# Side-chain replacements in a minibinder against a DUF177 protein

The target was a bacterial DUF177 domain-containing protein.

Target sequence: MKRDDLLDLNDVLQHPGRQLAVDISTELPEEADVDLIRPLEGYLEAVSTGNLLLITGKFSTKAVLECARCSGPLESEVEFEIDEQFPVEGIPSSLSPQDSARVVPDEPFELFEGNVLLVENLLRQGLLLAMPIQALCEFGWEGECPQAAALAAKRRDSSAGRPEFESLSNLLNREDDAT

Starting binder sequence: LEEAFFRYALERNELMLERYPGDPDVRRAYEIAKEVYAERRRASEEWLRERLRELAPIAENERVQDFYYILDYVLNERRRAREAREAGRGGRGQ

Predicted structure:
């Protein structure tokens, strides 16, 4: 079939009632800003009514998050569903190509190029919406967390010496030299 | 949502009958599509399954095949919806 990040839906759009089903596994590389422990895996199903494209699916992965209190790493199971409807214009299987069924462009996130679904864009959106706003380790906000205590102690010890080793990047920048 | 599928099915079969009036499969499918559309608001799952069974012998004909897929899809969606109601109890499950 085609690449896992593109799903051509033209046949689905021209033939209402024909269902496409595909299993998907992707790591959502580089642009995700999310550390995945395993690939994001699931399925998509697509069908058209003639004037609506229905896309459904179910996905799961395991991600590394940071505890909102102690900044320690957390492994979190993340699951989400796709249940989207997109307007369709034109006439399915029209004799005139310019009148044939086509999905209406989705302004927010460029989910389509013509009748081709940009799968990773859809899944990235679903994954980000499924993540907890605040992840907490087993100690929560109030428990006696050793990592939170260690972090507080470290901040007290380093109050005079800032963690500004990144200010050394100014020393690496030649424009700061008096030459 | 089902009504949109049944309307498309009727329109599709009207077109096929216009283009291929001598094809007996097209004539048969058209009569079934009319009946499904007429009954669209009261057809039971079992009644629709019987219509699907009537289409099955002619479903290899590409001129009819989309109608078979439409009925199959609608039946699967009714099954999924029934199962979701029974699991969720958000509505009446009995």
């Amino acid at each position: 079939m085609k690449r896992d990040d593109l799903l051509d839906l033209n046949d689905v759009l021209q033939h209402p009632g024909r269902q496409l089903a595909v299993d998907i596994s992707t790591e959502l590389p580089e642009e995700a800003d999310v550390d995945l422990i395993r690939p994001l895996e699931g399925y998509l199903e697509a069908v058209s009514t003639g004037n609506l494209l229905l896309i459904t699916g179910k996905f799961s992965t395991k991600a590394v998050l940071e505890c909102a209190r102690c900044s320690g790493p957390l492994e979190s199971e993340v699951e989400f569903e796709i249940d989207e409807q997109f307007p369709v214009e034109g006439i399915p299987s029209s004799l005139s190509p310019q009148d044939s069924a086509r999905v209406v462009p989705d302004e927010p996130f460029e989910l389509f190029e013509g009748n081709v679904l940009l799968v990773e864009n859809l899944l990235r959106q679903g994954l980000l919406l499924a993540m907890p706003i605040q992840a907490l380790c087993e100690f929560g906000w109030e428990g006696e967390c050793p990592q939170a205590a260690a972090l507080a102690a470290k901040r007290r010890d380093s109050s005079a010496g800032r963690p500004e080793f990144e200010s050394l990047s100014n020393l690496l920048n030649r424009e700061d030299d008096a030459t | 949502l089902e009504e949109a599928f049944f309307r498309y099915a009727l329109e599709r079969n009207e077109l096929m009958l216009e283009r291929y009036p001598g094809d007996p499969d097209v004539r048969r499918a058209y009569e079934i599509a009319k009946e499904v559309y007429a009954e669209r608001r009261r057809a039971s799952e079992e009644w629709l399954r019987e219509r699907l069974r009537e289409l099955a012998p002619i479903a290899e004909n590409e001129r009819v095949q989309d109608f078979y897929y439409i009925l199959d899809y609608v039946l699967n969606e009714r099954r999924r919806a029934r199962e979701a109601r029974e699991a969720g109890r958000g509505g009446r499950g009995q």

All structures and binding effects described here were computed rather than measured, and they may be mistaken.

## 1. R19->W

R19, in the binder's first helix, only grazed target L95. Tryptophan in its place was predicted to improve binding, and this candidate became the template, the design on which further replacements were made. W19 rested against target L95, probably because a broad indole ring covers an exposed leucine better than a flexible, charged arginine does.

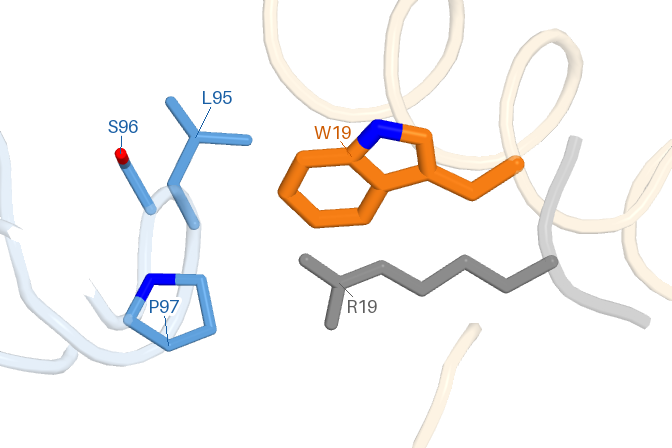
Binder R19->W beside target L95, S96 and P97, with the old side chain in gray, the new one in orange and target residues in blue. Dashes in these pictures mark polar contacts in a single prediction; the text follows the consensus of the predictions, so the two can differ.

## 2. F5->L and D66->S

Binder F5, in helix 1, lay against target V47, S48 and T49. Binder D66, in helix 4, touched and hydrogen-bonded to target H15 and formed a salt bridge with target R18. The double replacement scored far below the template and was dropped. No reliable bound arrangement emerged, and this candidate alone could not show which change was responsible.

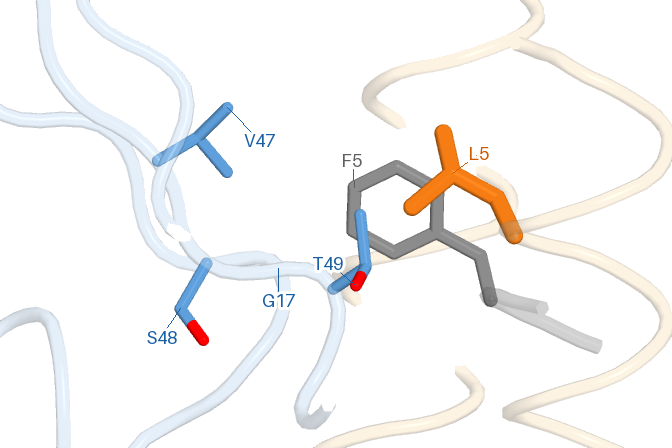
Binder F5->L with target G17, V47, S48 and T49.

## 3. D66->Y

Here only binder D66, the partner of target H15 and R18, was changed. Tyrosine was predicted to be highly damaging, so the template stood. The binder could not be placed with confidence. A bulky, neutral ring presumably could not reproduce the polar contacts of a short carboxylate.

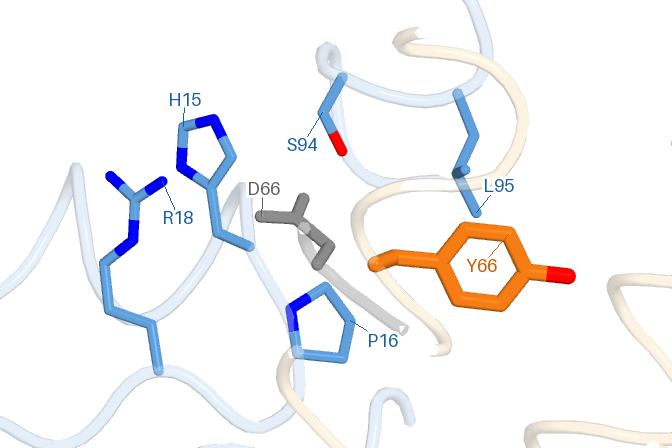
Binder D66->Y near target H15, P16, R18, S94 and L95.

## 4. D66->N

Asparagine kept roughly the shape of binder D66 opposite target H15 and R18 while removing its charge. The candidate was expected to be a much weaker binder, and D66 stayed. Its placement on the target was again uncertain. Since size hardly changed, the result suggested a need for the carboxylate itself, with its negative charge and hydrogen-bond-accepting oxygens.

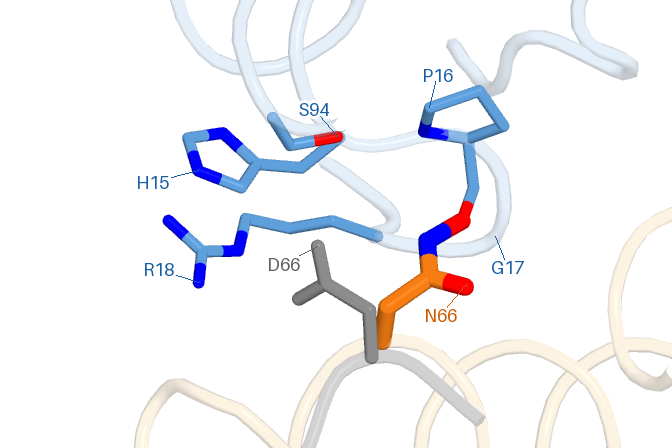
Binder D66->N alongside target H15, P16, G17, R18 and S94.

## 5. R7->Y

Binder R7, in helix 1, had no lasting contact with the target. With tyrosine there, the design was predicted to bind worse and was set aside. Y7 made no steady contact either. Elsewhere, binder Y8 reached target G50, and binder E77 came close to target E45. Repulsion between those glutamates may have contributed, although the link to position 7 was indirect.

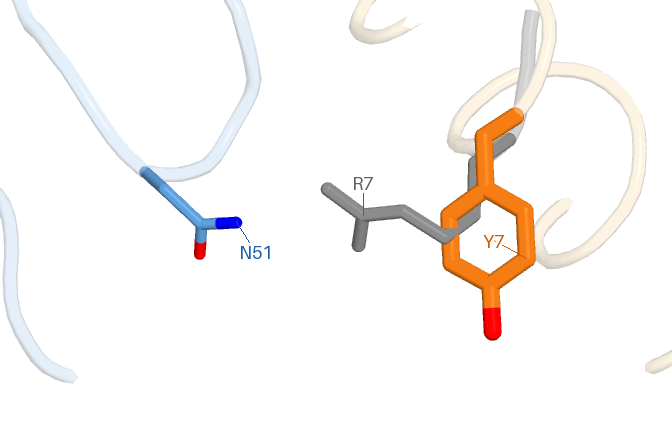
Binder R7->Y shown with target N51.

## 6. Y69->S and E77->Q

Both positions lay in the binder's fourth helix, where Y69 leaned on target R18 and E77 had no steady partner. Together the replacements were predicted to be advantageous, and both entered the template. S69 brushed target G17 and R18, while Q77 just reached target Q19. Such faint contacts explained little. Shedding a bulky ring or removing a negative charge near target E45 might have helped, but neither change was tested alone.

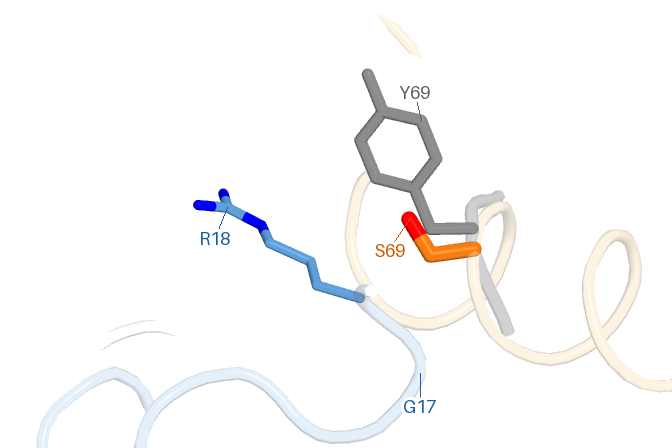
Binder Y69->S next to target G17 and R18.

## 7. R12->A

In helix 1, binder R12 hydrogen-bonded to target S94 and touched target L95. The alanine candidate scored above the template and took its place. A12 kept the contact with L95, while binder D66 lost its salt bridge to target R18. A small nonpolar group may have suited the leucine's surroundings better than a long, charged one. Polar contacts are not always a net gain, since the groups involved must give up water to form them.

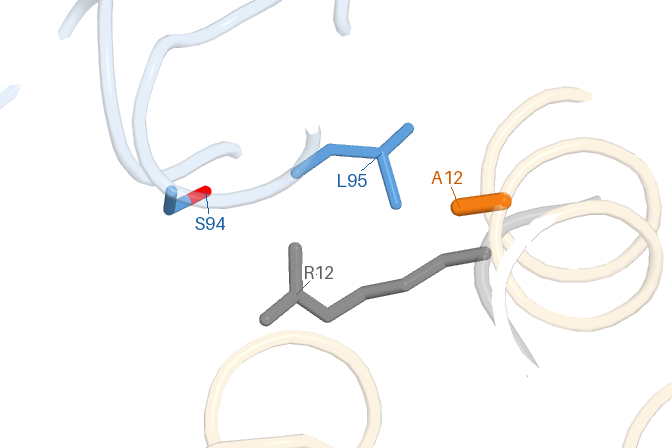
Binder R12->A beside target S94 and L95.

## 8. A4->S

Binder A4 sat against target T49, near the start of helix 1. Serine was predicted to be tolerated, with no clear gain or loss, and the template retained alanine. S4 touched the same threonine, so the added hydroxyl apparently neither found a useful partner nor got in the way.

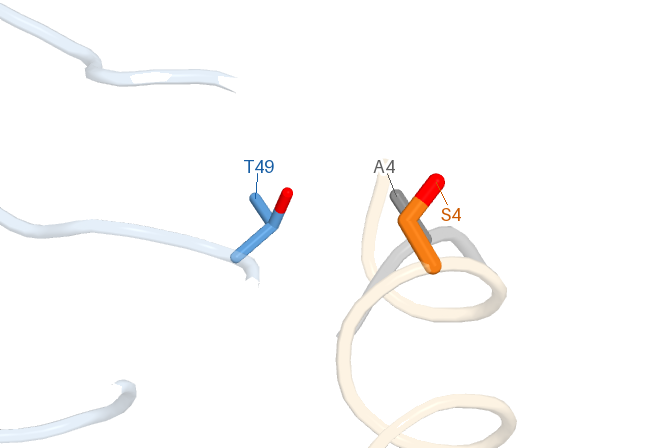
Binder A4->S with target T49.

## 9. F5->L

In the current template, binder F5 spanned target V47, S48, T49 and L54. Leucine, this time on its own, was predicted to impair binding severely and was not kept. L5 reached only T49. Hydrophobic character alone seemed insufficient: covering this patch, formed mostly by strand residues, probably took the length and flat face of the phenyl ring.

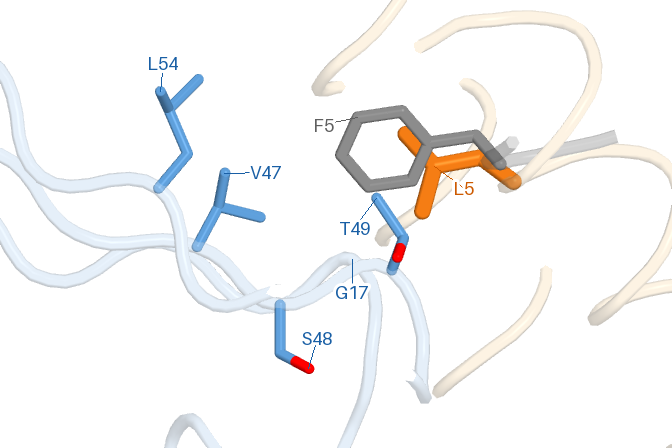
Binder F5->L near target V47, S48, T49 and L54.

## 10. F5->I and M16->Q

This candidate altered two residues of the binder's first helix: F5, which covered target V47, S48, T49 and L54, and M16, which touched target L95. It scored below the template, and neither change was carried forward.

I5 retained only target T49, whereas Q16 still met L95. Binder W19 gained a hydrogen bond to the backbone of target L95 and binder Y73 reached target L54, but binder L1 and I70 lost touch with target L54 and P16, respectively. Loss of the ring was a plausible cause, though the replacements were not separated and the contacts did not establish why the penalty was smaller than with leucine.

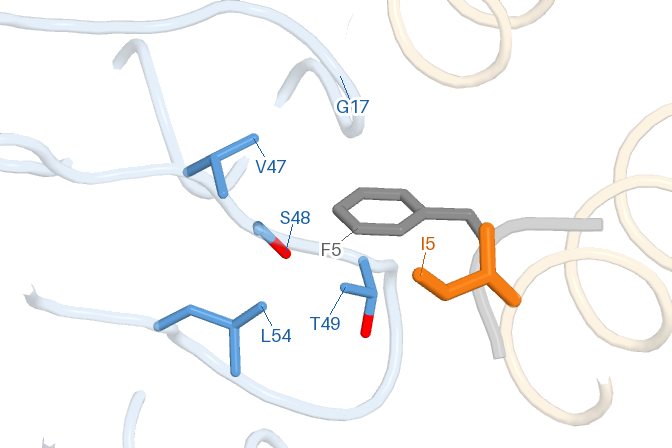
Binder F5->I with target V47, S48, T49 and L54.

## 11. Y8->V

From helix 1, binder Y8 contacted target P16, T49, G50 and P92, bridging loops that are far apart in sequence. The valine version was expected to be a weaker binder, so tyrosine remained. V8 held on to P16 and T49 only, and binder L15 lost contact with target L95. Valine was probably too short to fill the space between the loops, where proline and glycine offer good surfaces for an aromatic ring.

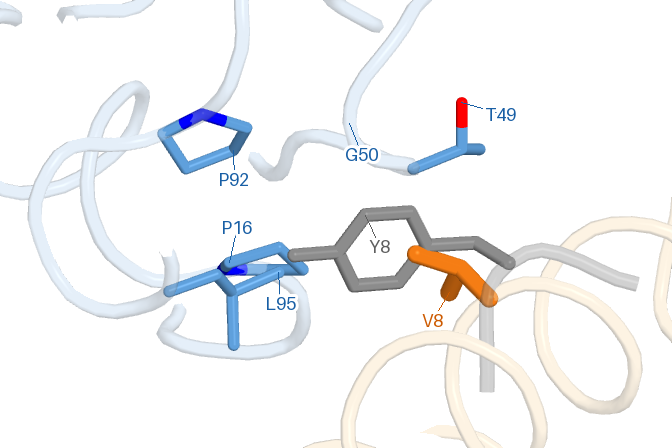
Binder Y8->V among target P16, T49, G50, P92 and L95.

## 12. F5->R and D66->G

Binder F5 lay over the target patch around V47 and L54, while binder D66 now hydrogen-bonded to both H15 and S94 of the target. Replacing the pair was predicted to be very damaging, and the template was unchanged. No dependable complex was obtained. Arginine would put a charge on a largely nonpolar surface, and glycine would remove the carboxylate and could loosen helix 4, so either or both may have been responsible.

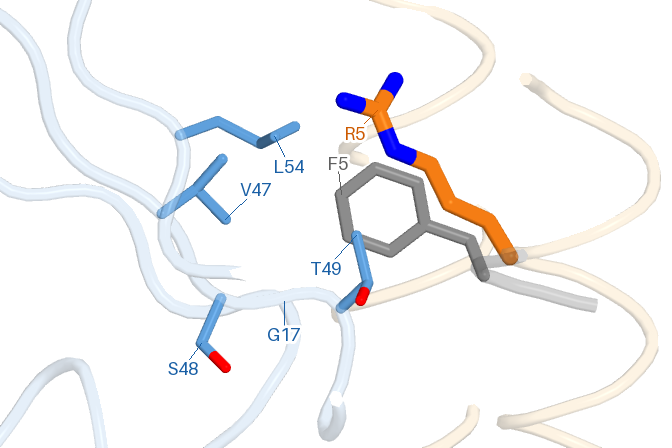
Binder F5->R, with the variant laid onto the earlier design's pose, near target V47, S48, T49 and L54.

## 13. Y73->Q

Binder Y73, in helix 4, rested on target Q19 and V47. With glutamine, the candidate was predicted to bind far worse and was discarded. Q73 touched target G17 and V47 and formed a hydrogen bond to target Q19, while binder F5 slipped away from target S48. The new bond apparently could not make up for the broad aromatic surface, which may also have helped to seat F5.

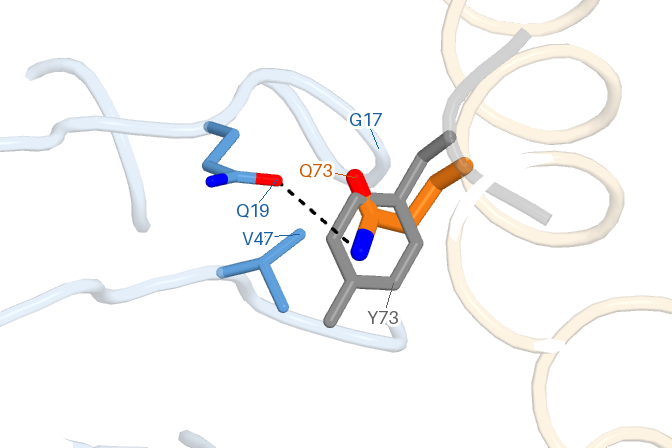
Binder Y73->Q beside target G17, Q19 and V47.

## 14. F5->D and Y73->N

Binder F5 and Y73 shared target V47, with F5 also covering target S48, T49 and L54, and Y73 meeting target Q19. The candidate carrying both replacements scored far below the template and went no further. Its binding position could not be defined. Exchanging both rings for short polar groups likely stripped away the packing around V47, in keeping with the earlier single replacements at these positions.

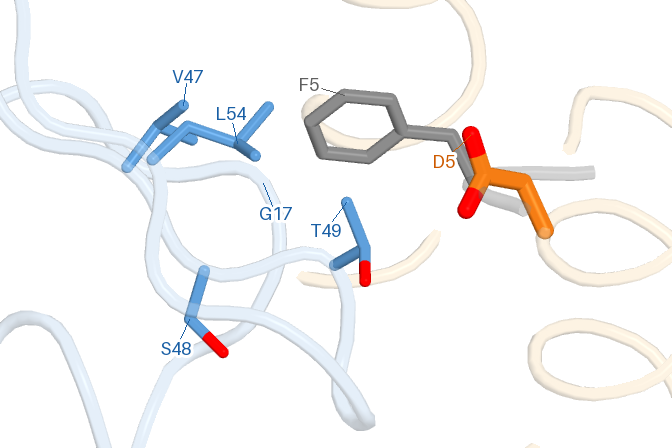
Binder F5->D shown with target V47, S48, T49 and L54.

## 15. F5->E

Glutamate was next placed at binder position 5, where the phenyl ring had covered target V47, S48, T49 and L54. A much weaker binder was expected, and F5 was retained. There was no trustworthy complex to inspect. The likely costs were the missing ring and a strongly hydrated carboxylate facing valine and leucine.

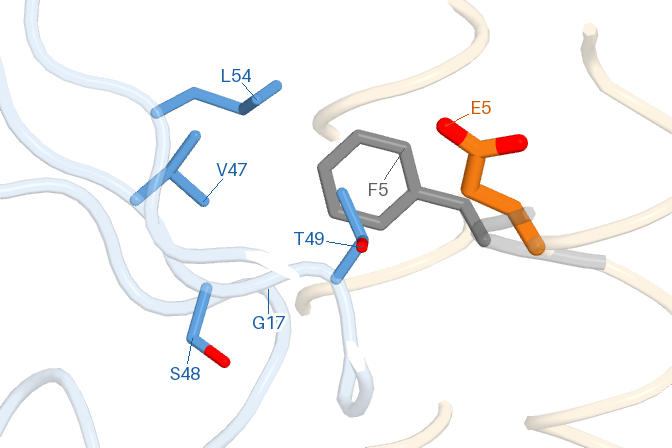
Binder F5->E near target V47, S48, T49 and L54.

## 16. Y8->L and D66->F

Binder Y8 bridged target P16, T49, G50 and P92, and binder D66 bonded to target H15 and S94. These two hydrophobic replacements were predicted to impair binding greatly, and neither was adopted. The binder found no convincing position on the target. Earlier results made the loss of aspartate a plausible explanation, but the smaller side chain at position 8 could have added to it.

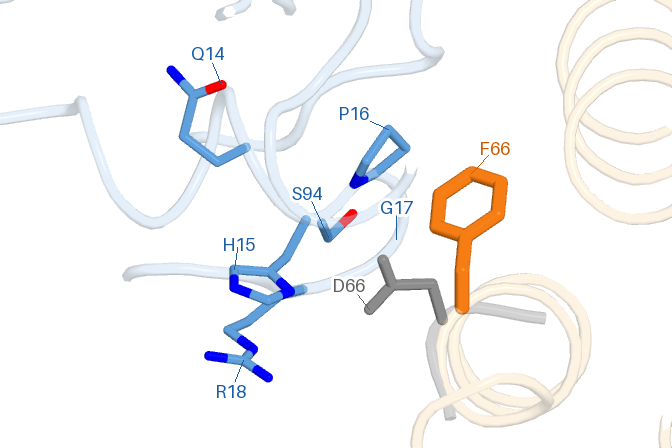
Binder D66->F, with the variant superimposed on the earlier design's pose, beside target H15, P16, R18 and S94.

## 17. D66->L

Leucine offered a branched but nonpolar counterpart to binder D66, which hydrogen-bonded to target H15 and S94. The design was predicted to bind much worse, leaving the template as it was. L66 lay against target P16 and L95 without those hydrogen bonds, and binder L15 lost its contact with target L95. Hydrophobic packing appeared to be a poor substitute for polar pairing at this site.

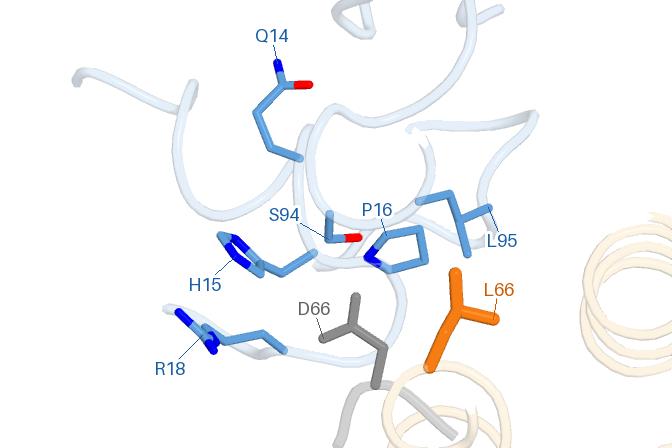
Binder D66->L with target H15, P16, R18, S94 and L95.

## 18. Y8->R

Arginine replaced the binder tyrosine that sat among target P16, T49, G50 and P92. This candidate scored far below the template and was not retained. R8 still touched P16 and G50, and it hydrogen-bonded to target N51 and the backbone of target T49, but it no longer reached P92. The added bonds probably did not repay the loss of ring packing and the cost of partly burying a charge.

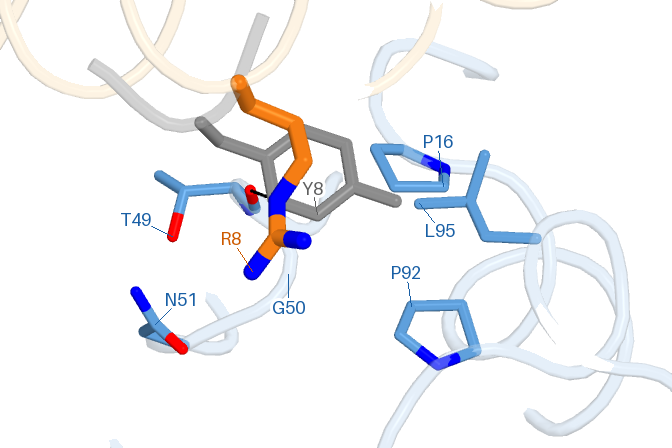
Binder Y8->R among target P16, T49, G50, N51 and P92.

## The final design and what the predictions favored

The best design in the series was candidate 7, which carried R19->W, Y69->S, E77->Q and R12->A. It was predicted to bind far better than the start, and its interface was modelled with confidence.

Final binder sequence: LEEAFFRYALEANELMLEWYPGDPDVRRAYEIAKEVYAERRRASEEWLRERLRELAPIAENERVQDFYSILDYVLNQRRRAREAREAGRGGRGQ

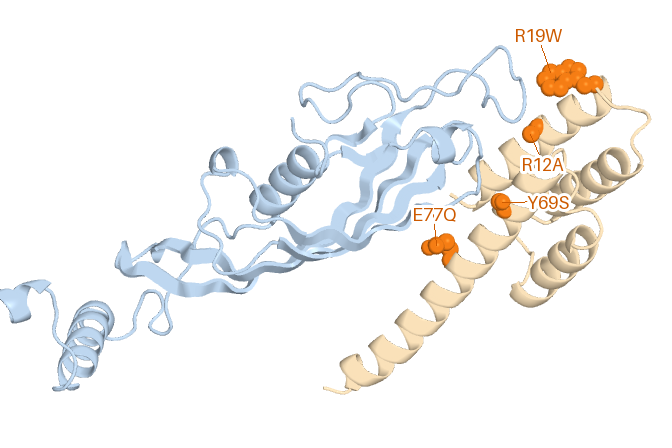
The whole final complex, with the target in pale blue, the binder in pale orange and the side chains that differ from the start as orange spheres.

The predictions favored a binder built around three aromatic residues and an aspartate. Binder F5 covered target V47, S48, T49 and L54, binder Y8 bridged the target loops bearing P16, G50 and P92, and binder Y73 lay on target Q19 and V47. Binder D66 supplied a short carboxylate to target H15 and S94, and every candidate lacking it scored far lower, even the one with asparagine.

Around target L95, the predictions preferred nonpolar side chains: a small one at binder position 12 and a large ring at 19, alongside binder L15 and M16. Binder S69 and Q77 were favored as a pair, and position 4 accepted alanine or serine. Binder L1 and I70 touched target L54 and P16, and binder R80 formed a salt bridge with target E45, but these three positions were never varied.

The changes to avoid, by these predictions, were trading the rings at binder positions 5, 8 and 73 for smaller or charged side chains, removing the carboxylate at 66 and, more tentatively, bringing negative charge near target E45. New hydrogen bonds did not compensate for losing one of those three rings.